Minibinder mutants against the biofilm growth-associated repressor

A lone tyrosine stood out among the leucines and alanines of the mostly helical binding site on the biofilm growth-associated repressor from Rhodobacterales.

Target sequence: MAKNAENAAAYLKTLAHSGRLMILCHIGSGEKSVSELEEILDLRQAAVSQMLARLREEGLVSTRREGKTIYYSLADDNTSQVISLLYALFCGPQPE

Starting minibinder, 78 residues: SPNYGSPRQKKEVMVRIFLVILNILGEKVDADVEKEGEKLVDEIHPKYAVNGRADFLSFDDALEEVFKEYFKLKAARQ

Backbone model:
């Protein structure tokens, strides 16, 4: 019982970081490379790479290699659904 | 904007996220679970939505409490 609540809280804690949430929101609309995320978020490569490593470790993102470039996308449909739901409230332009 | 993340919209989103995360955790999600989730969100969400607006941290705290209460009630039914 307490373990399942803790697992839910851990999932939510991974999302409860502004940089990580912004990464998830942006890759939710299509895969992105580290360079694309650096430009979109106006952050340094090291910061973006650290956030992506944490997201990959927690199973929230997947990778696809094309040549020397690695593209990040959301790991599965359930994660995509969660991010899509959060986008309207926290990540995108606010609706009127 | 007066419609910016309305309390109803935030509540509906919270219920949907609750159900998706339950599914991720391997829990069965049926109509009774949906009703219980809706009831818990109705009870808990207002405690965290100061001035009708919530940032993600307040949203996260409310949802964590929904999970805690849900599993507490589920254990009590065993």

Helices 1 and 3 of the binder lay across two stretches of the target, one near its N-terminus that included Tyr11 and another running from Asn78 to Phe90. All structures and changes in binding were computed, and none was checked by experiment. Each mutant was built on the best design so far, called the reference, and compared with it.

1. N23M and L25V changed two helix 1 residues: Asn23 grazed target Asn78, and Leu25 rested on target Asn7 and Ala8. With these mutations, the binder was predicted to bind less strongly, and neither was kept. No reliable pose emerged. Valine may have been too short to replace leucine, but the two effects could not be separated.

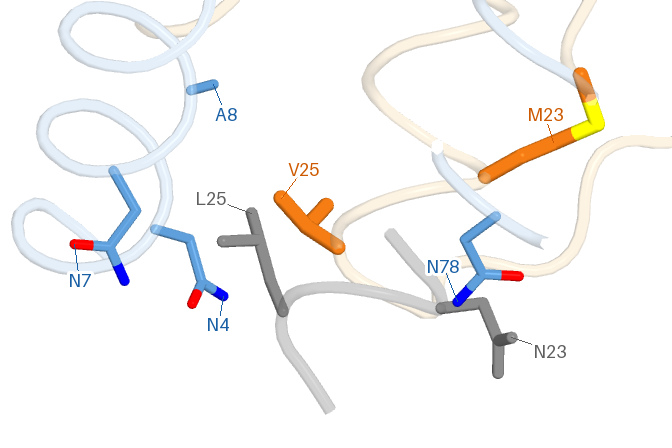
L25V and N23M near target Asn4, Asn7, Ala8 and Asn78, with old side chains gray, new ones orange and target residues blue. In every panel, a dashed line is a polar contact in that particular model; the text goes by what most predictions agree on, which may be fewer bonds.

2. I17Y and D55V replaced Ile17, which lay in helix 1 against target Leu85 and Leu86, and loop residue Asp55, which brushed target Phe90. The pair was flagged as probably far looser than the reference and was dropped. The complex could not be modelled with confidence. A bulky, polar ring among leucines was one possible cause, and loss of the aspartate another.

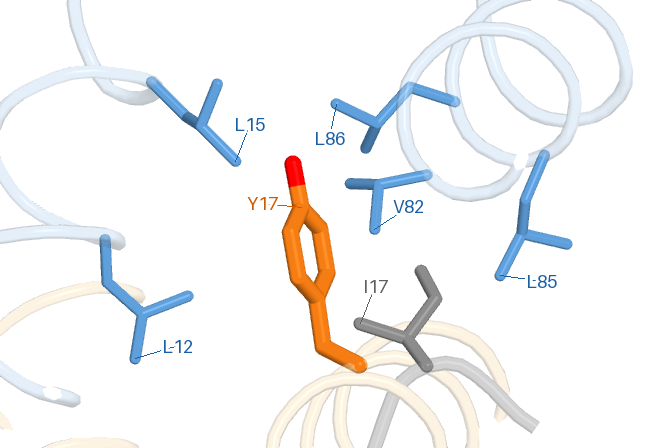
I17Y with target Leu12, Leu15, Val82, Leu85 and Leu86.

3. K10Q and I17L both fell in helix 1, where Lys10 met target Leu89 and Ile17 met Leu85 and Leu86. Together they were predicted to favor binding greatly, and this mutant became the reference. Gln10 kept Leu89, while Leu17 added target Val82. Elsewhere, binder Tyr4 gained target Phe90, and Leu57 and Asp60 reached target Ala16; binder Val20 and Phe59 lost Asn78 and Leu86, respectively. Leucine's branching may have seated the helix better, although neither mutation was tested alone.

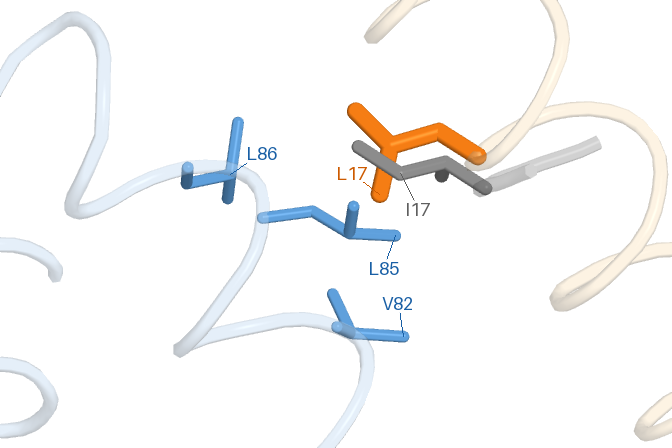
I17L with target Val82, Leu85 and Leu86.

4. L63F enlarged a helix 3 residue that leaned on target Leu12. The binder bearing it was expected to stick far worse than the reference, so Leu63 stayed. There was no dependable pose to inspect, but the space beside Leu12 was possibly too tight for a rigid ring.

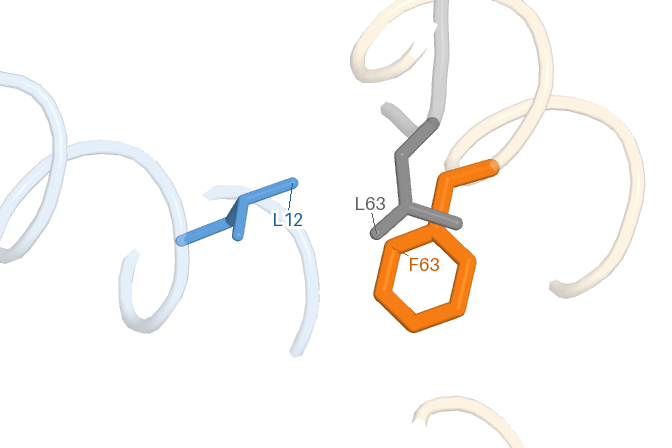
L63F beside target Leu12.

5. I24M altered the helix 1 residue touching target Tyr11 and Asn78. Versus the reference, it was computed to bind better, and it was carried forward. Met24 had the same partners, while binder Asp60 slipped off target Ala16. The longer, flexible side chain may have fitted the tyrosine ring more closely than branched isoleucine did.

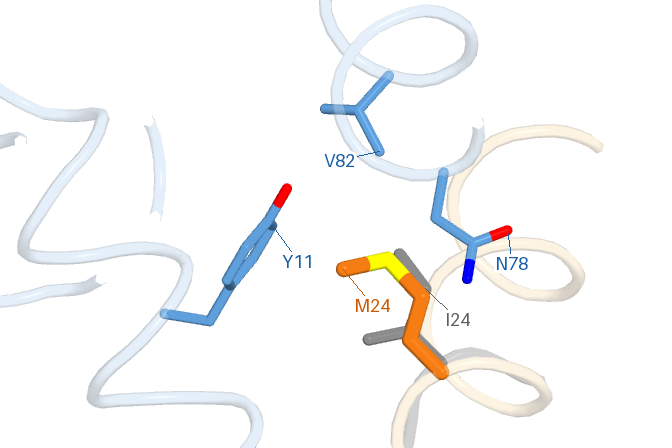
I24M with target Tyr11, Asn78 and Val82.

6. Y4V and L17K replaced loop residue Tyr4, which lay on target Phe90, and Leu17, which sat against target Val82, Leu85 and Leu86. The prediction was a much poorer binder than the reference, and both were discarded. No trustworthy pose was found. Burying a lysine charge was plausibly costly, though removing the ring at position 4 may also have mattered.

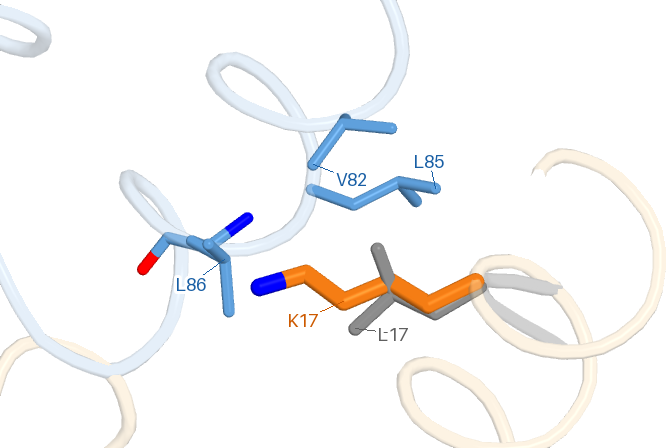
L17K laid onto the earlier design's pose, with target Val82, Leu85 and Leu86.

7. Q9E put a negative charge in helix 1, where Gln9 touched target Leu89. So mutated, the binder was predicted to bind about as strongly, and the reference stood. Glu9 only skimmed Leu89, which suggested that this contact contributed little.

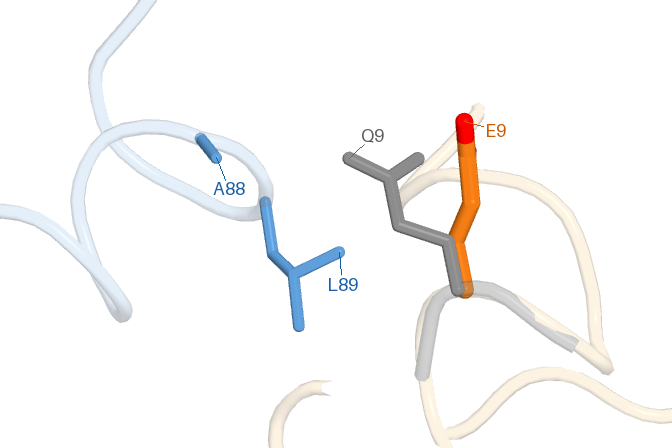
Q9E with target Ala88 and Leu89.

8. D55L made a hydrophobic residue of the loop aspartate that brushed target Phe90. It was flagged in the calculations as probably much looser than the reference and was not kept. Leu55 held no lasting target contact. Binder Gln9 and Gln10 lost target Leu89, Leu25 traded target Asn7 for Asn4, and Ile21 and Asp60 gained target Leu12 and Ala16, respectively. Aspartate just before a helix often caps it, so Asp55 may have steadied the start of helix 3.

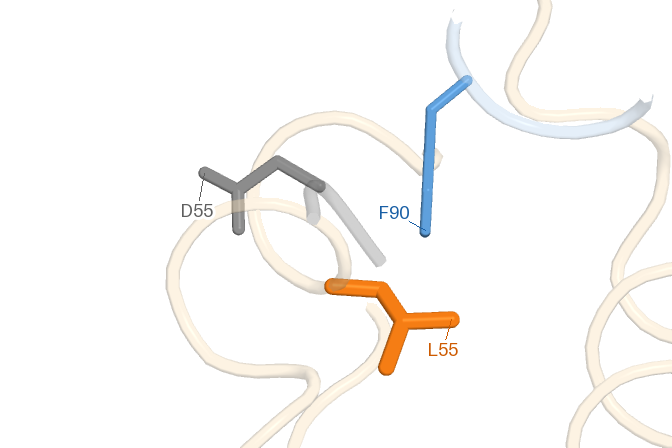
D55L near target Phe90.

9. L17F placed an aromatic ring where Leu17 met target Val82, Leu85 and Leu86. This mutation within the binding region was predicted to disfavor binding heavily, and leucine was retained. Phe17 kept Val82 and Leu86, lost Leu85 and reached target Leu12 and Leu15, while binder Val20 picked up Val82. Despite its wider reach, the ring probably crowded a space better shaped for leucine.

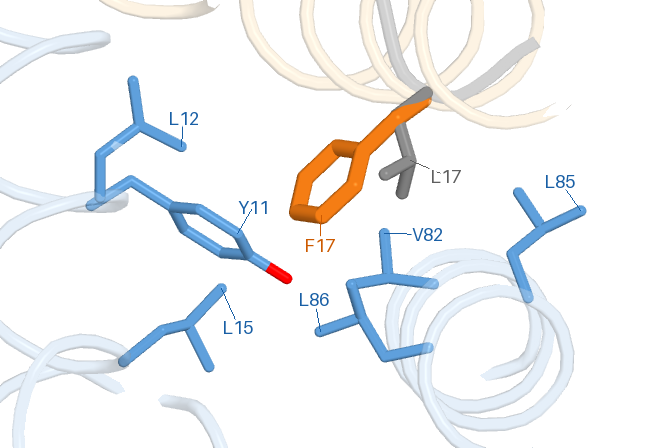
L17F with target Tyr11, Leu12, Leu15, Val82, Leu85 and Leu86.

10. E64K and F71E changed helix 3, where Glu64 touched target Ala9 and Phe71 covered target Asn4 and Ala5. The binder bearing both was modelled as sticking worse than the reference, which remained in place. Lys64 touched Ala9 and target Leu12, Glu71 kept only Ala5, and binder Leu25 gained Asn4. Losing the aromatic cover could have been responsible, but so could the charge reversal.

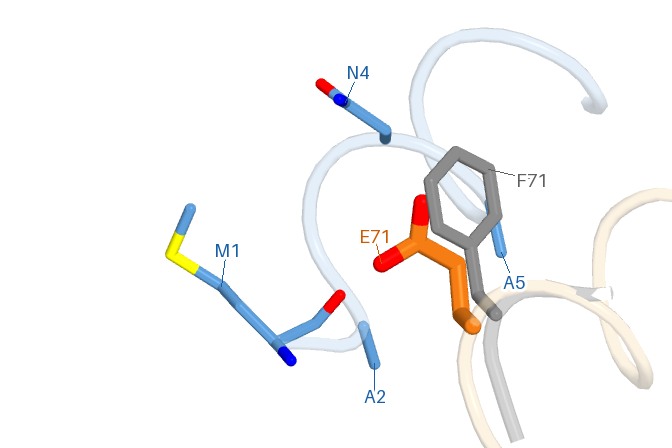
F71E with target Met1, Ala2, Asn4 and Ala5.

11. L17R introduced a long, positively charged side chain at the position facing target Val82, Leu85 and Leu86. Against the reference, it was predicted to bind far worse and was set aside. The binder could not be placed reliably. Those nonpolar residues presumably offered nothing to compensate for stripping water from arginine.

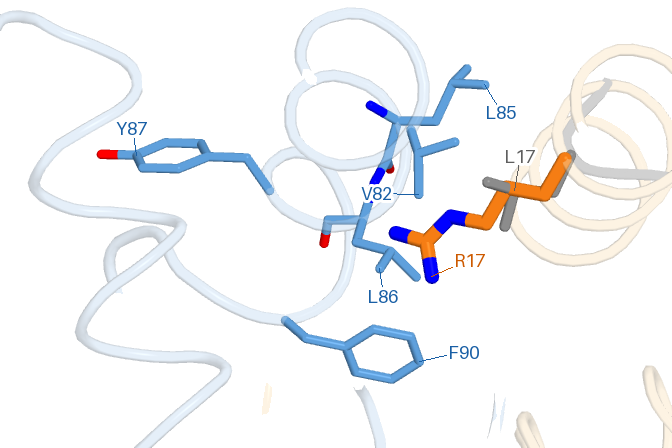
L17R laid onto the earlier design's pose, with target Val82, Leu85, Leu86, Tyr87 and Phe90.

12. L17Y exchanged the same leucine, still against target Val82, Leu85 and Leu86, for tyrosine. It came out as likely a far poorer binder than the reference in the predictions, and Leu17 stayed. No credible pose resulted. Because phenylalanine had also fared badly, ring bulk seemed the shared problem, with the hydroxyl perhaps adding to it.

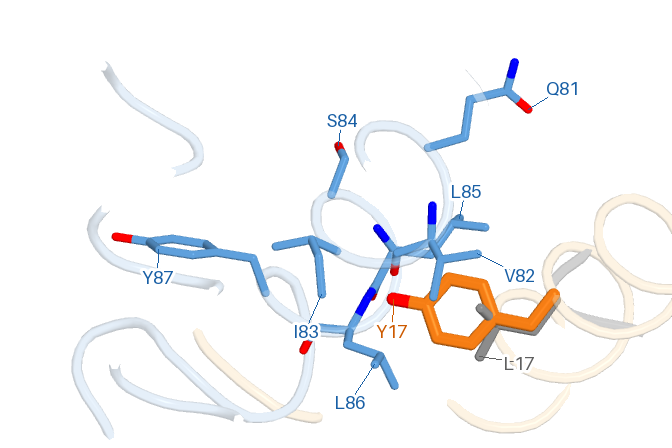
L17Y laid onto the earlier design's pose, with target residues Gln81 through Tyr87.

13. Y4F removed the hydroxyl from the loop tyrosine lying on target Phe90. With this mutation, the binder was expected to bind about as strongly, so Tyr4 was left in place. Phe4 still rested on Phe90, implying that the contact did not need the hydroxyl.

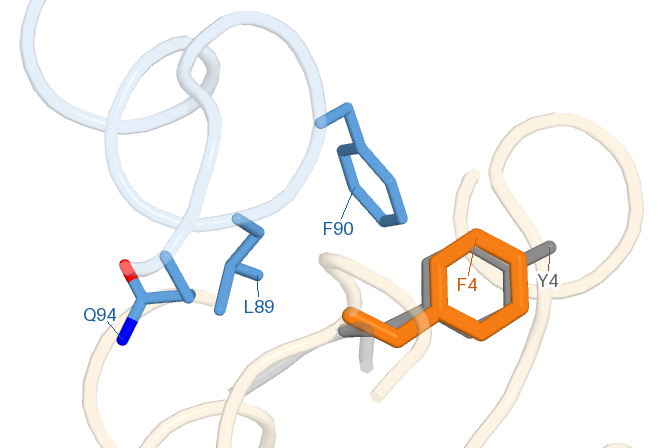
Y4F with target Leu89, Phe90 and Gln94.

14. D60L replaced a helix 3 aspartate that by then lay against target Leu12. The prediction flagged it as probably tighter than the reference, and it became the new reference. Leu60 settled on target Leu15 and Ala16. A hydrocarbon side chain likely suited this nonpolar patch better than a carboxylate, and leucine also tends to favor helices.

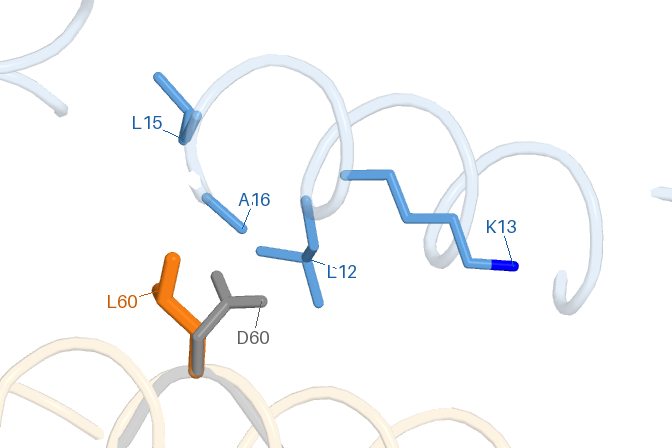
D60L with target Leu12, Lys13, Leu15 and Ala16.

15. L25H put a polar ring in helix 1, where Leu25 rested on target Asn7 and Ala8. Its computed influence on binding was roughly neutral, and it was not adopted. His25 kept both partners, added target Tyr11 and formed a backbone hydrogen bond with target Asn4. Binder Glu27 also leaned on Asn4, while Glu64 lost target Ala9. The cost of partly burying histidine may have offset the gains.

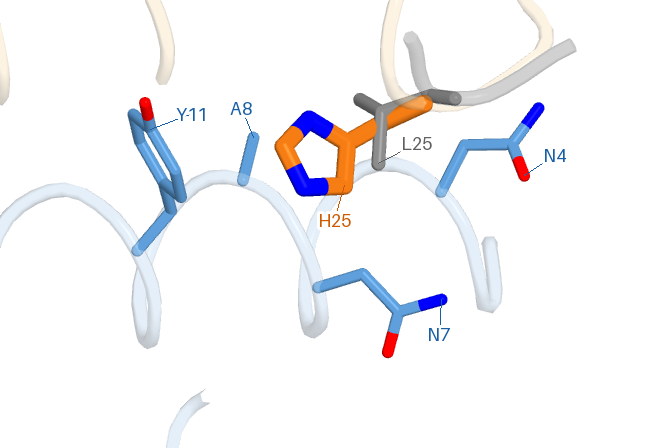
L25H with target Asn4, Asn7, Ala8 and Tyr11.

16. V13I lengthened the helix 1 residue between target Leu85 and Leu89 by one carbon. The binder bearing it was predicted to stick about as well as the reference, so Val13 remained. Ile13 touched the same leucines, which apparently accommodated the extra carbon without rewarding it.

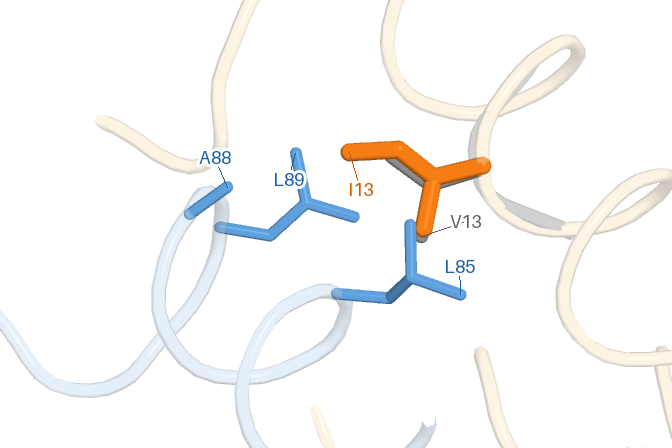
V13I with target Leu85, Ala88 and Leu89.

The best design overall was mutant 14, carrying K10Q, I17L, I24M and D60L. It was predicted to bind far better than the start, and its interface was modelled with confidence.

Final sequence: SPNYGSPRQQKEVMVRLFLVILNMLGEKVDADVEKEGEKLVDEIHPKYAVNGRADFLSFLDALEEVFKEYFKLKAARQ

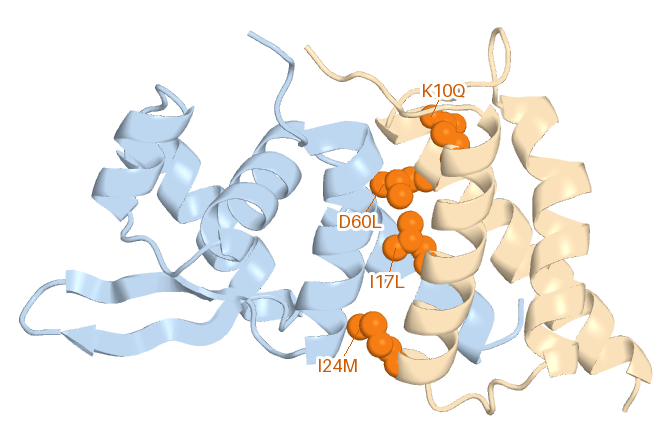
The final complex, with the target pale blue, the binder pale orange and side chains that differ from the start as orange spheres.

For this target, the predictions favored a closely fitted hydrophobic face across two helices. In helix 1, that meant leucine at 17 against target Val82, Leu85 and Leu86, methionine at 24 against Tyr11 and Asn78, and valine or isoleucine at 13 against Leu85 and Leu89. In helix 3, it meant leucine at 60 against target Leu15 and Ala16, and leucine at 63 against Leu12. Binder Phe56, Phe59, Phe67 and Phe71 extended this face, though none was varied alone. Either tyrosine or phenylalanine served at position 4 beside target Phe90, and positions 9 and 25 tolerated glutamate and histidine, respectively.

The predictions argued against aromatic rings at 17 or 63, positive charge at 17, a hydrophobic replacement for loop Asp55, and the pairs N23M with L25V and E64K with F71E. They favored side chains matched to the size and polarity of each patch over those that simply touched more of the target.